# Fitting a nanobody to the strands of a Xanthobacter cupin

A surface of strands and acidic loops asks a binder to satisfy backbone hydrogen bonds, cover greasy side chains and accommodate carboxylates all at once. That was the problem on this target, an (S)-ureidoglycine aminohydrolase cupin domain-containing protein from Xanthobacter. Every structure and binding effect here was computed, not measured.

Target sequence: MMPMRHRIREAAMTVRSIRFDPRPAVEAASSTTVHEWYQDRTGAFSAGFWASHPCEIAVTYEEDEFCVLIEGTVELTDASGHTETYEAGASFLIPSGFTGTWKSVTAVRKFYVVHLPKAPAAQTSTG

Starting nanobody: QVQLVESGGGLVQAGGSLRLSCAASGSTESLIGPGWYRQAPGKERELVAAIMRGGSKAYADSVKGRFTISRDNAKNTVYLQMNSLKPEDTAVYYCNFLFMDGDDGYSDNYEYWGKGTPVTVSS

This is the structural model for those sequences.
Amino acid sequence: MMPMRHRIREAAMTVRSIRFDPRPAVEAASSTTVHEWYQDRTGAFSAGFWASHPCEIAVTYEEDEFCVLIEGTVELTDASGHTETYEAGASFLIPSGFTGTWKSVTAVRKFYVVHLPKAPAAQTSTG
Amino acid sequence: QVQLVESGGGLVQAGGSLRLSCAASGSTESLIGPGWYRQAPGKERELVAAIMRGGSKAYADSVKGRFTISRDNAKNTVYLQMNSLKPEDTAVYYCNFLFMDGDDGYSDNYEYWGKGTPVTVSS
């Protein structure tokens, strides 16, 4: 039996708000989990939740990422070696071009919003 | 439904290189980001590398500078170039593809794992 979702989605075509549930399970065998609640049609904009066990990962960002840390403590170190420490409740942005280290000092959970800036072929990006 | 085929593992001497690949077939809508994980005997499965839909990358600190993740969107294939291999890299490597389905105003995420490709690094 084919689910009605595809037919209902086609017929409804209503733009409506999307509820995010902030409680994704962090019990998978892997050290990180994602639950993405929204992607726009182009893939340039997405939002959801990310969680990890304590870990240290090297990151490079092609997108801007706005974060709200819901649980835990993070040390974010940039390419110069400068470290910012964020605790639950903190809001911060990781801009496109960031290279550094994300350290989940404890188990963490964050709300994220990601925007992929449009890169001109031969021109400098402007904010 | 998505199926994943991993390849490229094997036995290699320390200091050597391997290139893993993982091809996804079937539906590929709404990709969030593929990645590689590994599990050594007696250990938990750990993130090795991930590449997001927009090109952002993450690596476990233990492989930083030695491993490179890349993706060929036209082939729905993710690669892991592993250089300067160490005996500590010995593990079964699993590729992972994560997707979102947001067709009805709420989202499901669904996750696919490869069967694993063994990598053994001898000293």

Numbering runs sequentially along each chain, without an antibody scheme. Swaps are always in the binder, and "the parent" is the best design so far.

## 1. I32E/A58L/N109R

Engineered into the starting nanobody, I32E/A58L/N109R sharply loosened predicted binding. I32 (CDR1) and N109 (CDR3) had both touched target E36, while A58 (CDR2) grazed a target strand. Putting a glutamate beside E36 may have caused repulsion, but no reliable pose emerged to check this.

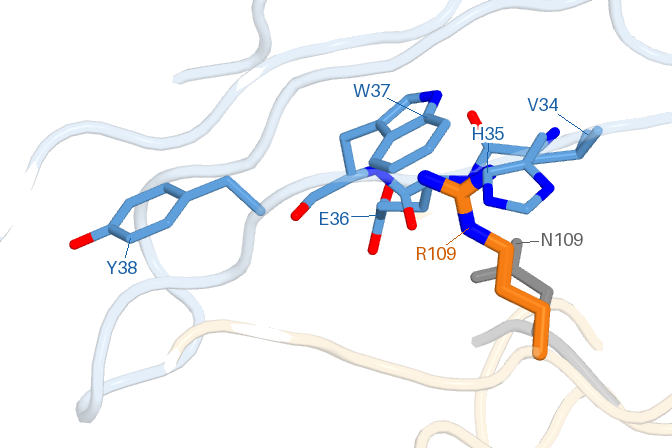
N109R laid onto the parent's pose near target H35 and E36, with the old side chain gray, the new one orange and target residues blue. In every panel, a dashed line is a polar contact in that particular model; the description keeps to bonds found in a majority of the models.

## 2. I32V/D104G

With I32V/D104G, the binder was predicted to bind much more loosely. The shorter valine hardly reached target E36, the pose shifted, and binder L31 lost its backbone hydrogen bond to target Q39. Position 104 in CDR3 had no lasting contact either way, though glycine could have made the loop floppier.

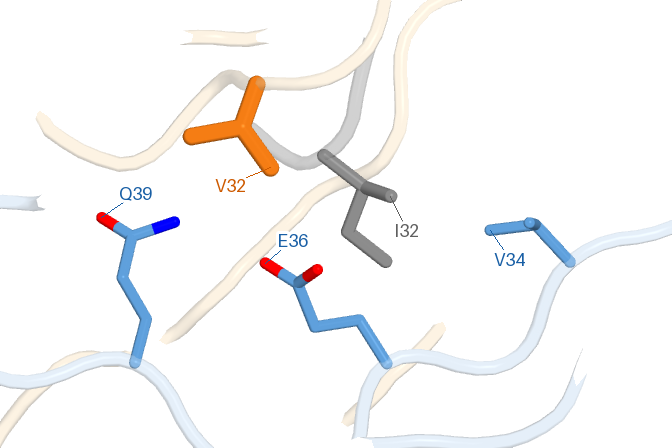
I32V beside target V34, E36 and Q39.

## 3. R53K/N109S

According to the prediction, R53K/N109S made the binder worse at holding the target. The CDR2 lysine kept arginine's contacts with target Q39 and G43. Serine still hydrogen-bonded to the target E36 backbone but gave up asparagine's packing on H35 and E36. Binder L31 and M100 also lost contacts with target Q39, so reduced coverage may explain the drop.

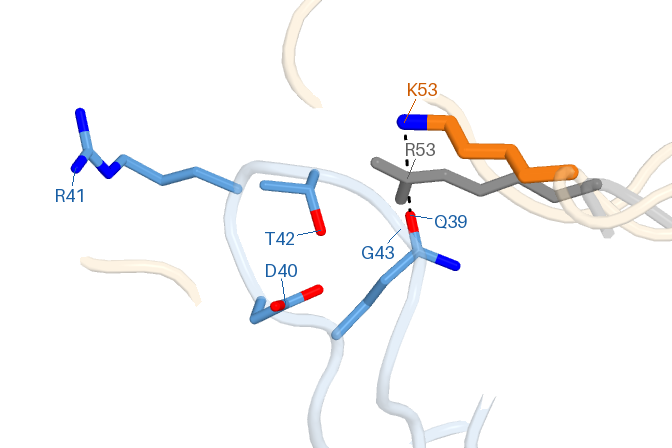
R53K beside target Q39 through G43.

## 4. S107R

Introduced into the parent, S107R produced a loss in predicted binding. This CDR3 serine had hydrogen-bonded to the target E36 backbone and rested on target W37. Arginine only brushed them, and new framework contacts did not compensate. A small polar group apparently fitted better than a long cation, despite the nearby acid.

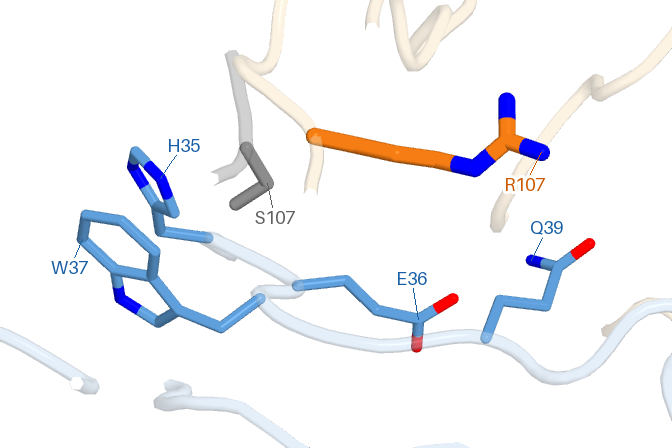
S107R near target E36 and W37.

## 5. A58F

A58F was favorable for predicted binding and became the parent. Alanine had scarcely reached the target, whereas phenylalanine packed against target I57, V59 and Y61. The binder's flanking K57 and Y59 already paired with that strand's backbone, so the ring probably added hydrophobic burial at a well-anchored spot.

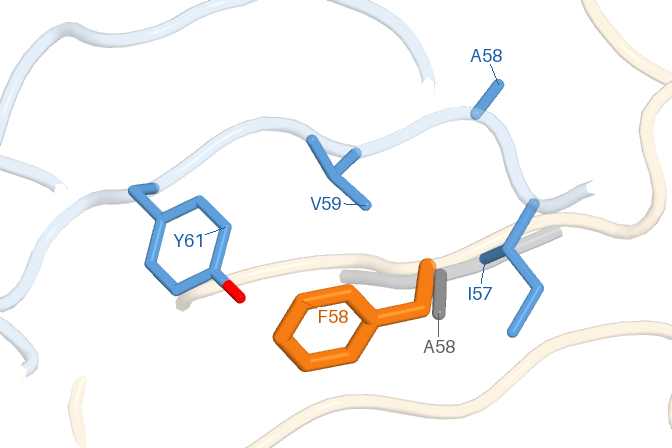
A58F against target I57, V59 and Y61.

## 6. S30R/M100F

The S30R/M100F pair tightened modelled binding and was carried forward. In CDR3, F100 covered the same target stretch as methionine, E36 through Q39, where a rigid ring may fit better. In CDR1, R30 lost the backbone hydrogen bond to target Q39 and made only glancing contact. Neither swap was tested alone, so credit stayed shared.

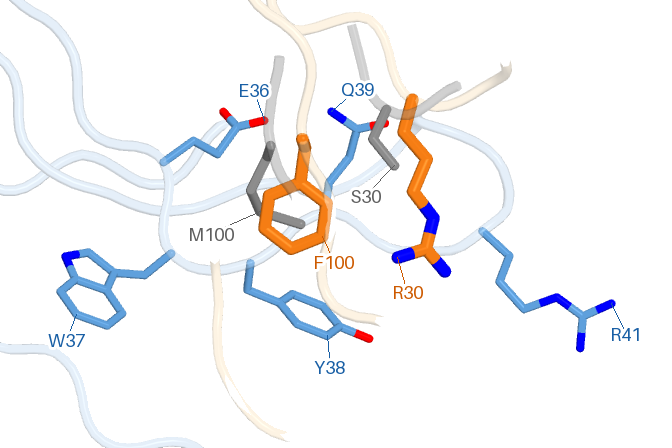
M100F and S30R near target E36 through Q39 and R41.

## 7. S56N/F100S

Once S56N/F100S was introduced, the binder was expected to bind far more loosely, with no trustworthy pose. S56 in CDR2 had packed on target Y61 and hydrogen-bonded to E62 and E63. Asparagine may have crowded that network, while serine at 100 removed a broad packing surface.

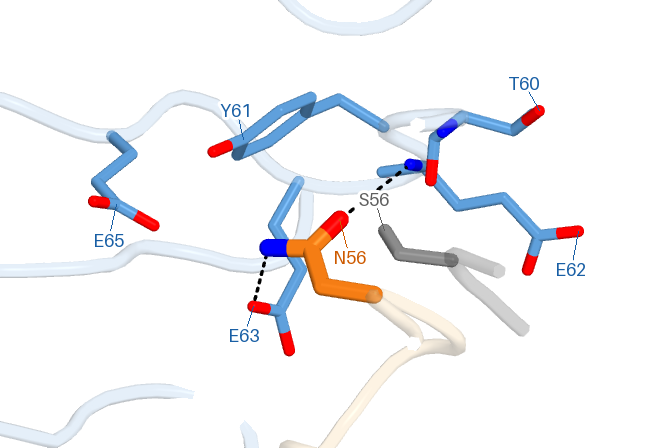
S56N beside target Y61, E62 and E63.

## 8. L31N/G102Y

L31N/G102Y left the binder about as good at holding the target in the model, and the parent stayed. N31 in CDR1 lost the backbone hydrogen bond to target Q39, while Y102 in CDR3 reached target I18, where glycine had made no steady contact. These changes may have cancelled, or both may have mattered little.

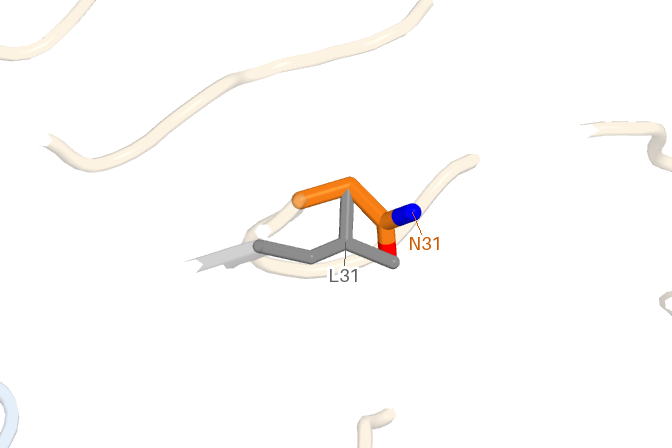
L31N, with no target residue close enough to draw.

## 9. I32A

I32A produced a loss in computed binding. Alanine gave up isoleucine's packing on target E36, and binder L31, R53 and N109 each lost a hydrogen bond to the target. That spread suggests the branched side chain helped seat the surrounding loops.

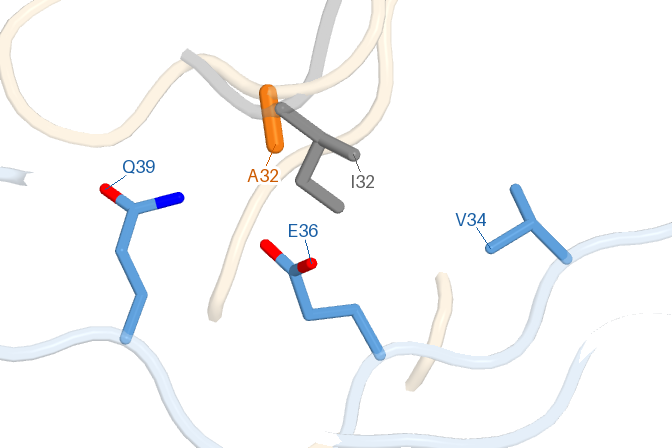
I32A near target V34, E36 and Q39.

## 10. M52R/G102Y

M52R/G102Y was roughly neutral for predicted binding and was not kept. In CDR2, methionine had only skimmed target E63, whereas arginine formed salt bridges with E63 and E65 and packed on V114. Y102 found no steady partner, and binder L31 lost its bond to target Q39. The cost of stripping water from the charges may have offset their attraction.

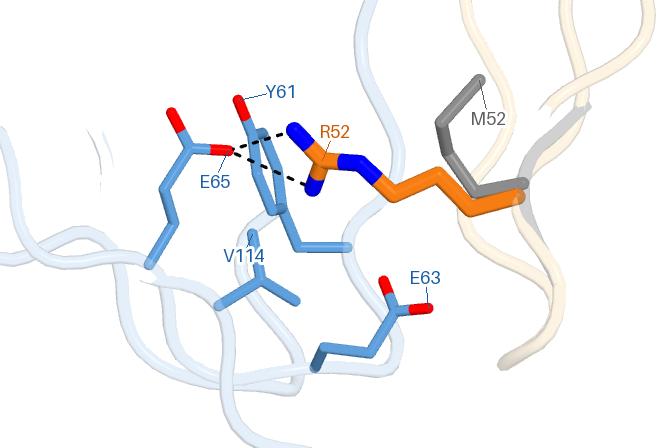
M52R beside target E63, E65 and V114.

## 11. F58Q/F100W/N109S

Engineered into the parent, F58Q/F100W/N109S greatly loosened predicted binding. Glutamine still lay on target I57 and V59 but lost Y61, placing a polar amide on a greasy patch. Tryptophan kept phenylalanine's partners, and S109 again shed the packing on target H35 and E36. The swaps at 58 and 109 were plausible culprits, though none was isolated.

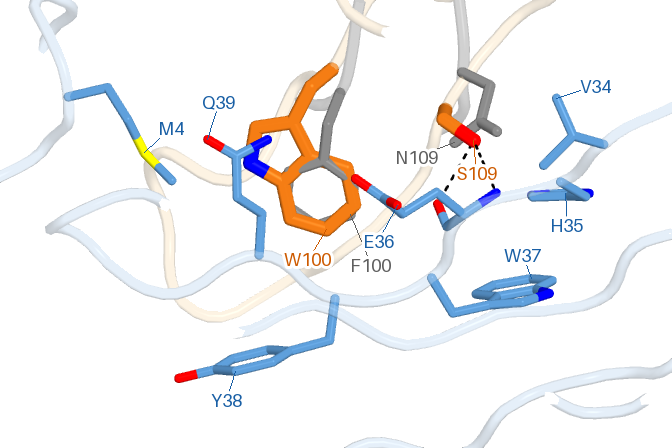
F100W and N109S near target V34 through Q39.

## 12. I32V/M52R/L98I

With I32V/M52R/L98I, the binder was predicted to bind more tightly, making this the new parent. R52 again paired with target E63 and E65, and this time V32 did pack on target E36. In CDR3, I98 made less contact with target V34 than leucine had.

The contacts did not explain why this combination won. M52R had appeared in a neutral design and I32V in a much weaker one, so context probably mattered.

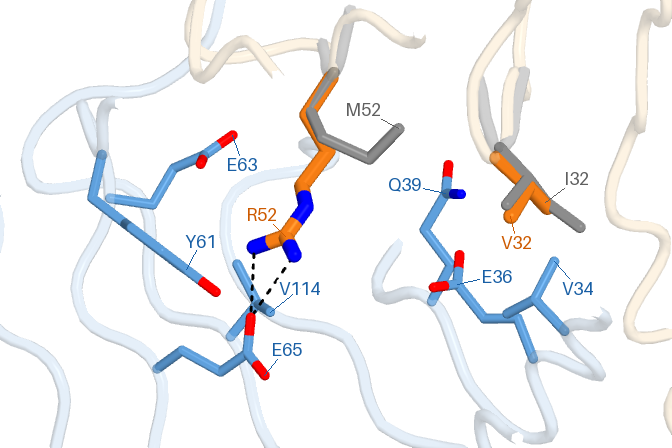
M52R and I32V with target E63, E65, V114 and E36.

## 13. R52K

According to the prediction, R52K made the binder no better or worse at holding the target, so arginine stayed. Lysine kept the salt bridge to target E65 and the packing on E63, but lost the E63 bridge and the V114 contact. Arginine's extra reach seemed dispensable.

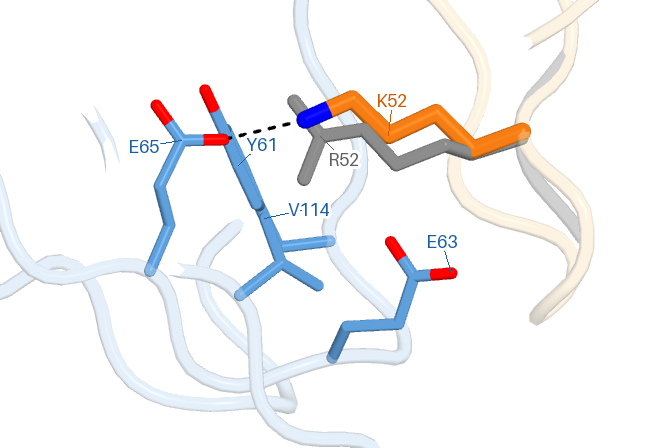
R52K near target E63, E65 and V114.

## 14. G54E/G105N

G54E/G105N produced a large loss in predicted binding and left the pose uncertain. The backbone of G54 in CDR2 had hydrogen-bonded to target E63, so a glutamate there may have been repelled by the acidic loop. G105 in CDR3 had no steady contact, but replacing it could have altered the loop's shape.

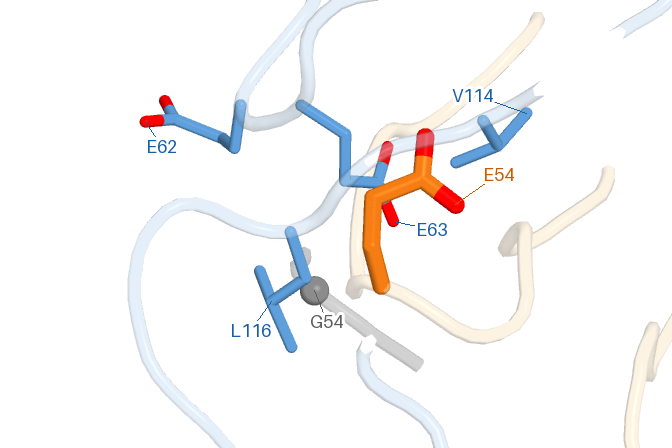
G54E laid onto the parent's pose near target E62 and E63.

## 15. L31D

L31D was neutral for modelled binding and was not adopted. Aspartate kept leucine's hydrogen bond to target Q39, while a few contacts came and went elsewhere. That bond used the binder's backbone, which probably explains why such a different side chain was tolerated.

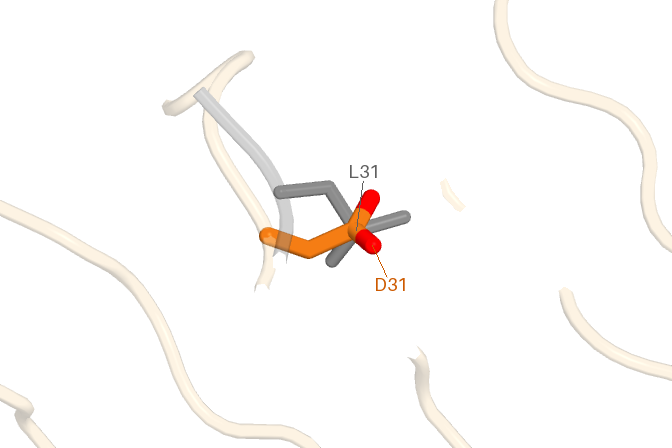
L31D, with no target residue within drawing range.

## 16. G54A

The G54A swap preserved predicted binding, leaving the parent in place. Alanine traded glycine's backbone hydrogen bond to target E63 for packing on target L116. Glycine was evidently not essential, and a small neutral group could be accommodated.

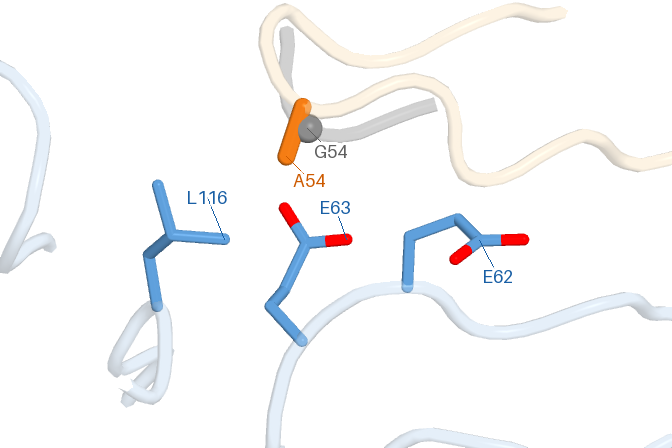
G54A beside target E62, E63 and L116.

## 17. S56R/F100T

With S56R/F100T, the binder was expected to bind far more loosely, and it could not be placed with confidence. Arginine may have been too bulky for serine's niche against target Y61 through E63, and threonine too small to span target E36 through Q39. As in design 7, the two effects could not be separated.

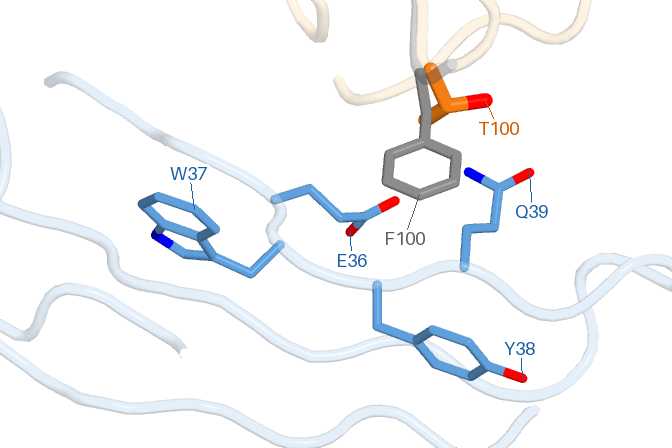
F100T laid onto the parent's pose against target E36 through Q39.

## What this target wants

Design 12 was the best overall, carrying S30R/I32V/M52R/A58F/L98I/M100F. Its predicted binding was far better than at the start, and its modelled interface was confident.

Final sequence: QVQLVESGGGLVQAGGSLRLSCAASGSTERLVGPGWYRQAPGKERELVAAIRRGGSKFYADSVKGRFTISRDNAKNTVYLQMNSLKPEDTAVYYCNFIFFDGDDGYSDNYEYWGKGTPVTVSS

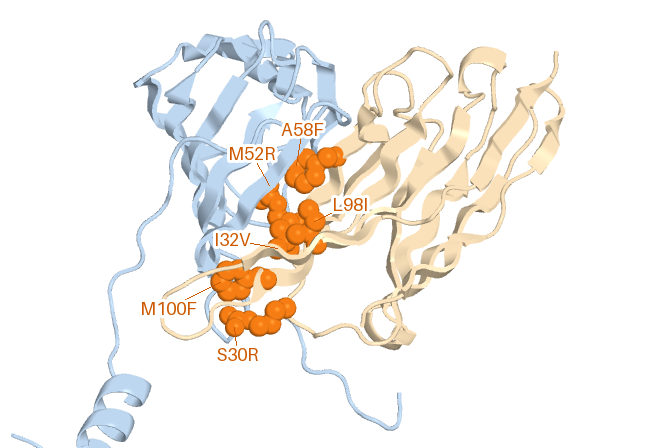
The final complex, with the target pale blue, the binder pale orange and changed side chains as orange spheres.

The predictions favored hydrophobic cover built on backbone pairing. Binder K57 and Y59 paired with target T60 and A58, and an aromatic at binder 58, covering target I57, V59 and Y61, gave the only gain from a lone swap. Along target H35 through Q39, they favored a large hydrophobe such as phenylalanine at binder 100, a branched aliphatic at 32, serine at 107 and asparagine at 109.

Near target E63 and E65, arginine and lysine served equally at binder 52, although salt bridges did not guarantee a gain. Glycine or alanine suited 54, serine was the safest choice at 56, and 31 tolerated polar replacements.

The predictions argued directly against alanine at binder 32 and arginine at 107. Less certainly, since these came in combinations, they argued against acids at 32 or 54, larger residues at 56, glutamine at 58 and small polar residues at 100.